# Substitutions in a minibinder for FabZ

The target was 3-hydroxyacyl-[acyl-carrier-protein] dehydratase FabZ from *Shewanella* sp.

Target sequence: MSNQMNTMDITEILKYLPHRYPFLLIDRVLDYTPGESLHAIKNVTINEPFFQGHFPVQPVMPGVLILEAMAQATGLLAFKTMSDDVPPPGVLYYFAGIDNARFRRVVEPGDQIHFDVKMIKERRGIGVFYGEAKVDGEVVCSAEIMCARREINQ

Starting binder sequence: GAEEKMMKVAKEMKKVFEKQGGKLSPEEMYDFIQKMDEILDKAGDFKNVKALVLFFNTLYEAIANQ

Every structure and change in binding described here came from computational prediction, not from measurement.

## Q34H

The first mutant replaced Gln34, which lay in the binder's second helix and rested against the target's His54. The substitution was predicted to make the binder hold FabZ slightly better, so this mutant became the parent sequence, the best design so far and the basis for the next comparison. His34 kept the His54 contact and added a hydrogen bond to the backbone of target Phe50, a plausible source of the small gain.

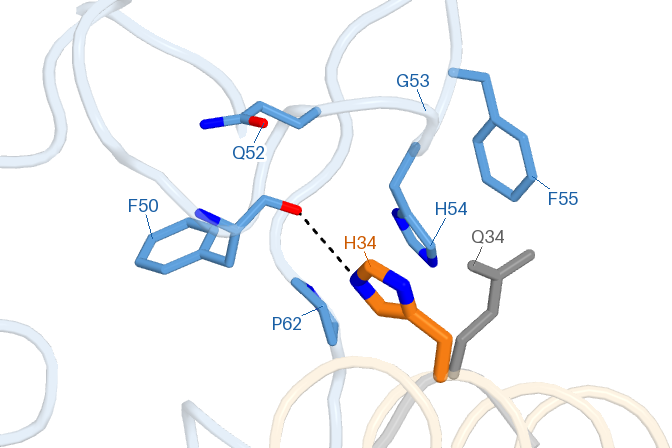
Q34H, with the old side chain in gray, the new one in orange and target residues, including Phe50 and His54, in blue. Here and below, any dashes link polar atoms that lie close in one sampled model; a bond that most other predictions lack is treated as absent in the text.

## Y60L

In the binder's third helix, Tyr60 touched the target's Pro18, His19, Leu92 and Tyr94. Changing it to leucine was computed to enhance affinity, and Y60L was carried forward. Leu60 itself retained only Leu92 and Tyr94, but binder Glu61 gained a hydrogen bond to Tyr94, and binder Pro26 and Tyr30 made new contacts with target Phe23 and Pro22, respectively. The smaller side chain may have let both helices settle more comfortably.

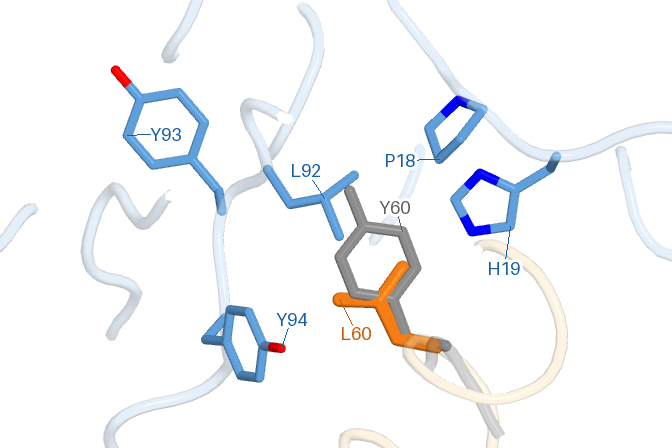
Y60L beside target Pro18, His19, Leu92 and Tyr94.

## I33G

This mutant removed the side chain of Ile33, which reached from the binder's second helix to target Phe23 and Leu65. The result was a far looser predicted binder than the parent sequence, and isoleucine stayed. Gly33 only grazed target Val64, and binder Pro26 lost touch with Phe23. Glycine probably left a hollow in a hydrophobic patch, and its flexibility may also have weakened the helix.

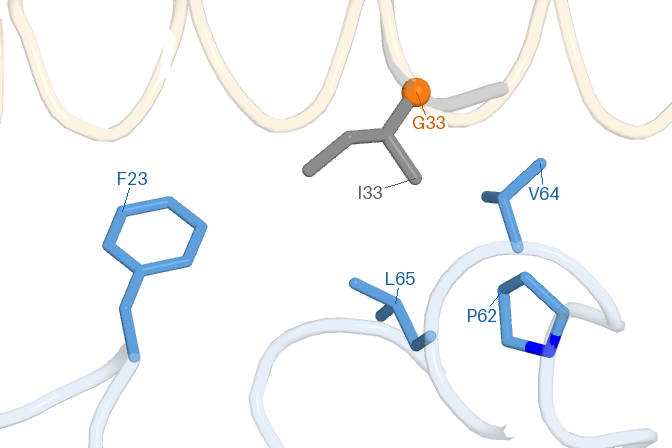
I33G among target Phe23, Pro62, Val64 and Leu65.

## F46I

Phe46 sat in the loop between the binder's second and third helices, pairing its backbone with target Asn100 and Ala101 and leaning on Phe103. On its own, F46I appeared to favor binding slightly in the model, and it was kept. Ile46 held only the backbone bond to Ala101, while binder Lys47 took up one to Asn100 and binder Asn48 lost its bond to target Asp99. This reshuffling did not clearly explain the gain.

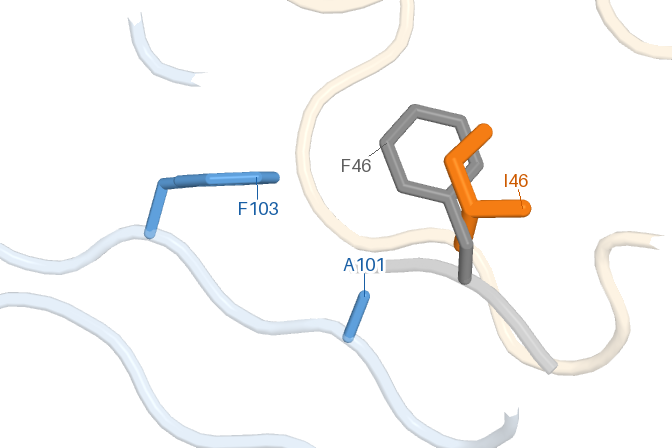
F46I next to target Ala101 and Phe103.

## K47L

Next, leucine replaced the binder's Lys47, whose backbone was now bonded to that of target Asn100. The mutant was expected to bind about as well as the parent sequence and was set aside. Leu47 found no lasting partner, and binder Val49 lost its backbone bond to target Ile98. Gains elsewhere, including a salt bridge from binder Asp45 to target Arg102, may have offset those losses.

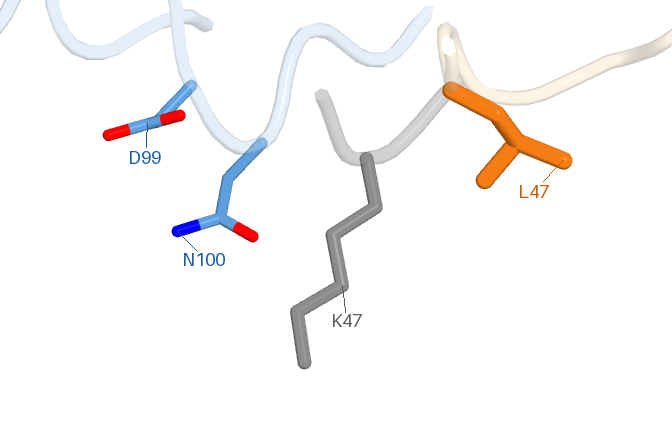
K47L near target Asp99 and Asn100.

## D45W

Asp45, in the same binder loop, lay against target Arg102 and formed a salt bridge with Arg104. Tryptophan here was predicted to be affinity-neutral, so aspartate remained. Trp45 gave up the salt bridge and spread across target Asn100 and Arg102. The broad ring seemed to recover through packing roughly what the charge had provided.

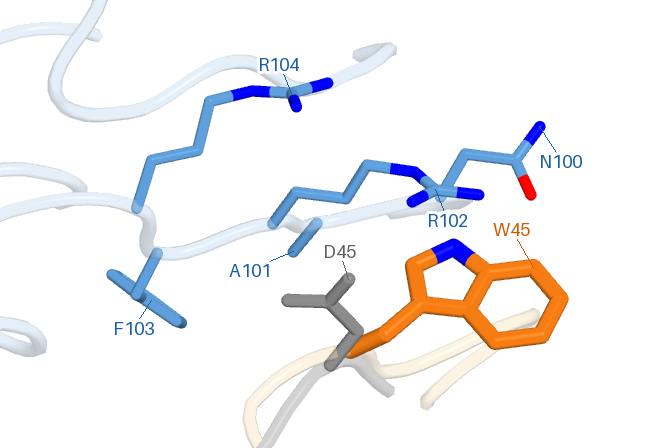
D45W alongside target Asn100, Arg102 and Arg104.

## D37S, V53I and F56W

This mutant combined three substitutions. In the binder's second helix, Asp37 hydrogen-bonded to target His54 and the backbone of Gly63 and Val64. In its third, Val53 touched target Phe95, Gly97 and Ile98, while Phe56 nestled among target Val64, Leu67, Glu68, Phe95 and Ile98. Together, the changes gave a far looser modelled binder than the parent sequence, and none was kept.

Of the aspartate's hydrogen bonds, Ser37 preserved only the one to Gly63. Ile53 shifted to target Ala96 and Gly97, Trp56 lost Glu68, and the binder's loop shed backbone bonds to target Ile98 and Asn100. Serine may have been too short and the other two too bulky, but the blame could not be assigned to any one substitution.

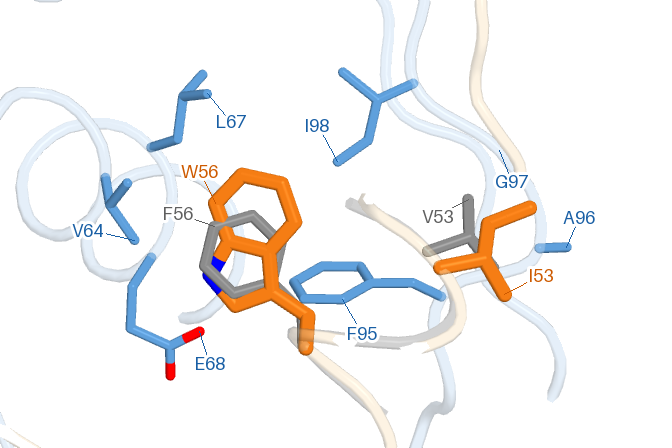
F56W and V53I with target residues including Val64, Leu67, Phe95 and Ile98.

## H34Y

Binder His34, which touched target His54 and bonded to the backbone of Phe50, was then changed to tyrosine. By itself, H34Y appeared slightly favorable for predicted binding, and it entered the parent sequence. Tyr34 preserved both interactions and also lay against target Gly53. The progression from glutamine to histidine to tyrosine suggested that this spot suited a broad ring able to donate a hydrogen bond.

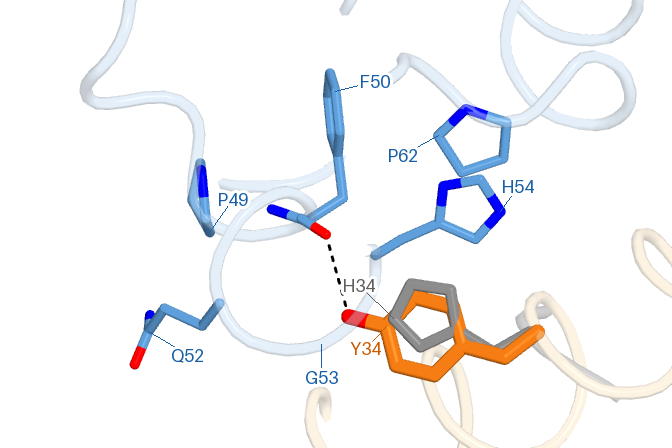
H34Y facing target Phe50, Gly53 and His54.

## L40V, D41M and A64L

In the binder's second helix, Leu40 touched target Val64, while Asp41 had no consistent partner. Ala64, in its third helix, merely brushed target Leu92 and Ile152. Replacing all three was predicted to make the binder hold the target better, and the set was carried forward.

Val40 kept Val64 and added target Phe103, which Met41 also reached. Binder Leu64 settled against target Pro18 and Leu92. Extra hydrophobic contact at two separate patches was the likely benefit, although no substitution was tested alone to establish its share.

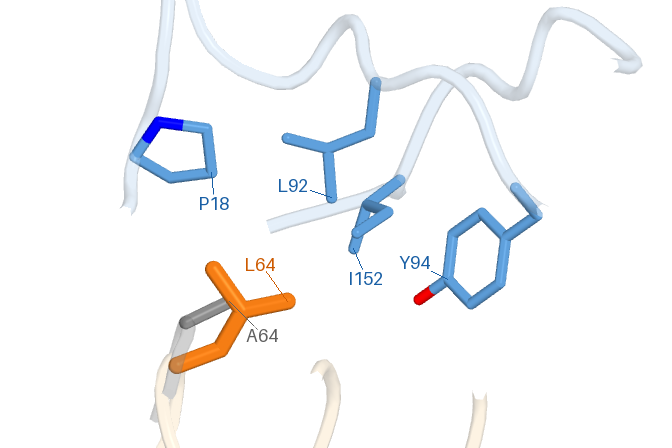
A64L near target Pro18, Leu92, Tyr94 and Ile152.

## V53H

The binder's Val53 lay across a target strand at Phe95, Gly97 and Ile98. Histidine in its place reduced the computed affinity and was dropped. His53 touched Phe95 and hydrogen-bonded to its backbone, but lost Gly97 and Ile98, and the backbone bond from binder Val49 to Ile98 disappeared too. A larger, polar ring probably fitted this close approach poorly, costing more than its hydrogen bond returned.

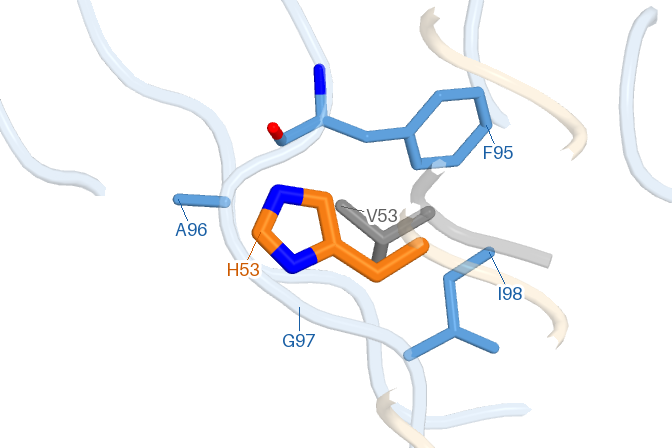
V53H against target Phe95, Ala96, Gly97 and Ile98.

## F56L

Here leucine replaced binder Phe56, whose ring contacted target Val64, Leu67, Glu68, Phe95 and Ile98. The mutant was predicted to be a slightly looser binder than the parent sequence, so phenylalanine stayed. Leu56 reached only Leu67 and Phe95. It presumably filled the pocket less completely, while remaining hydrophobic enough to keep the penalty small.

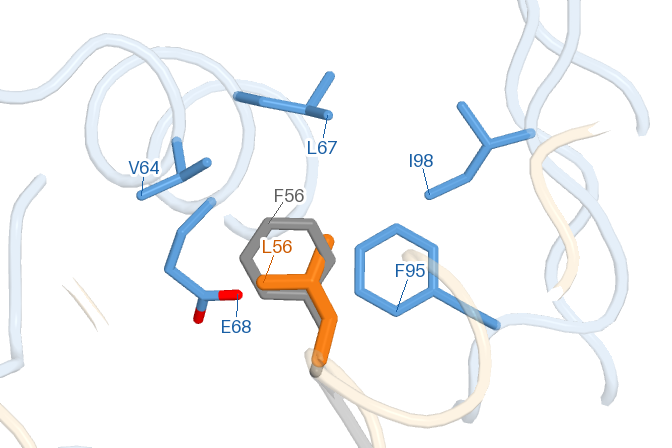
F56L among target Val64, Leu67, Glu68, Phe95 and Ile98.

## D45F

Binder Asp45, which in this parent sequence simply rested on target Arg102, was changed to phenylalanine. Taken alone, D45F appeared neutral for modelled binding and was not adopted. Phe45 covered target Asn100 and Arg102, just as tryptophan had. Both results suggested that an aromatic ring here offered no net advantage over an acid near the target's arginines.

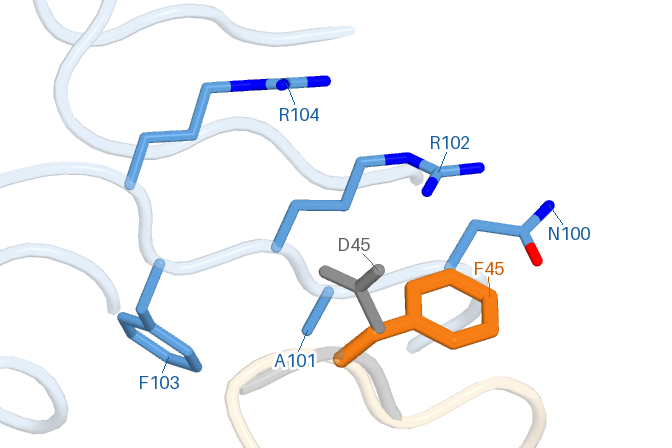
D45F beside target Asn100, Arg102 and Arg104.

## Q66Y

Gln66, at the binder's C-terminus, made only glancing contact with target Tyr21. With tyrosine there, the mutant was expected to bind much as before, and the parent sequence stood. Tyr66 also just skimmed Tyr21, so the position probably lay too far toward the edge of the interface for a ring to help.

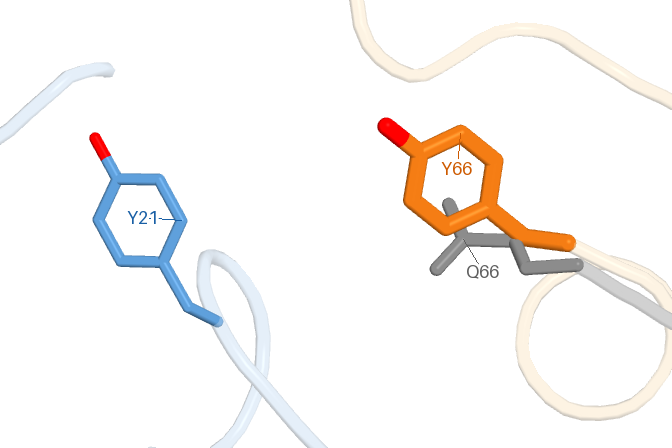
Q66Y near target Tyr21.

## Y30L

Tyr30, in the binder's second helix, touched target Pro22, Phe23, Pro49 and Phe50 and hydrogen-bonded to the Pro22 backbone. Y30L was computed to be about neutral for affinity, and tyrosine was retained. Leu30 kept only Phe23 and Phe50. New contacts elsewhere, such as binder Ile33 against Phe23, may have compensated, but the contacts did not fully explain why the losses cost so little.

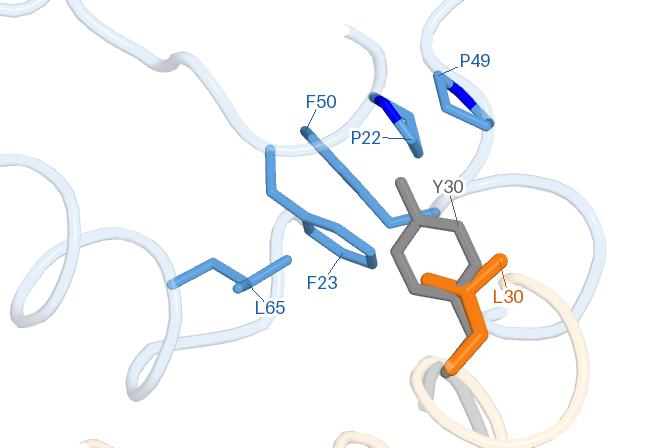
Y30L with target Pro22, Phe23, Pro49 and Phe50.

## V49S

In the binder's loop, Val49 both leaned on target Ile98 and paired with its backbone. Substituting serine gave a tighter predicted binder than the parent sequence, and V49S was kept. Ser49 preserved the backbone bond, while binder Leu52 took over the packing against Ile98 and binder Lys47 gained a hydrogen bond to target Asn100. The small polar residue may have let its neighbors sit better along the target's strand.

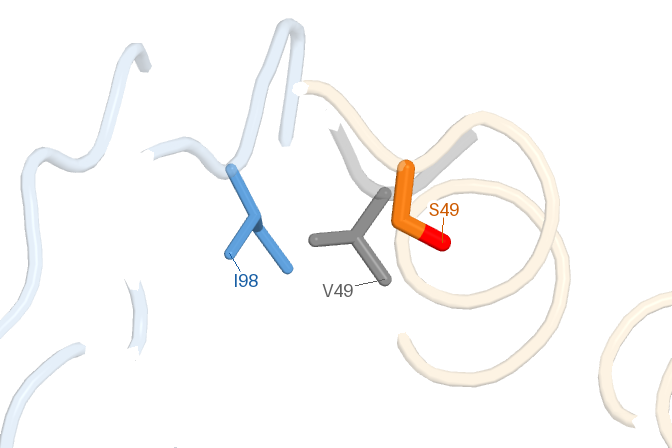
V49S next to target Ile98.

## The design with Q34Y, L40V, D41M, F46I, V49S, Y60L and A64L

The V49S mutant was the best design overall. It was predicted to bind far better than the starting binder, and its interface was modelled with confidence.

Final binder sequence: GAEEKMMKVAKEMKKVFEKQGGKLSPEEMYDFIYKMDEIVMKAGDIKNSKALVLFFNTLLEAILNQ

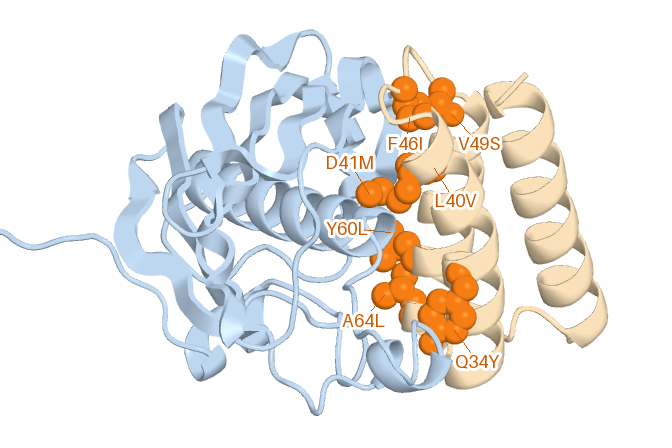
The whole final complex, with the target in pale blue, the binder in pale orange and side chains that differ from the start as orange spheres.

## What the predictions favored against FabZ

The predictions favored two largely hydrophobic helix faces joined by a loop that paired its backbone with the target's strand from Ile98 to Phe103. On the binder's second helix, they called for a hydrophobic side chain like isoleucine at 33 and slightly preferred a hydrogen-bonding ring at 34. Asp37 supplied hydrogen bonds to target His54, Gly63 and Val64, though it was never changed alone.

On the third helix, fit seemed to matter more than size: compact valine was preferred to histidine at 53, phenylalanine narrowly to leucine at 56, and leucine to tyrosine at 60. Binder Val40, Met41 and Leu64 were favored as a group, covering target Phe103, Pro18 and Leu92. In the loop, serine at 49 helped, as did isoleucine at 46 to a lesser degree.

The substitutions tried at binder positions 30, 45, 47 and 66 made little predicted difference. The main things to avoid were glycine at 33, a bulky polar ring at 53, and the combination of D37S, V53I and F56W.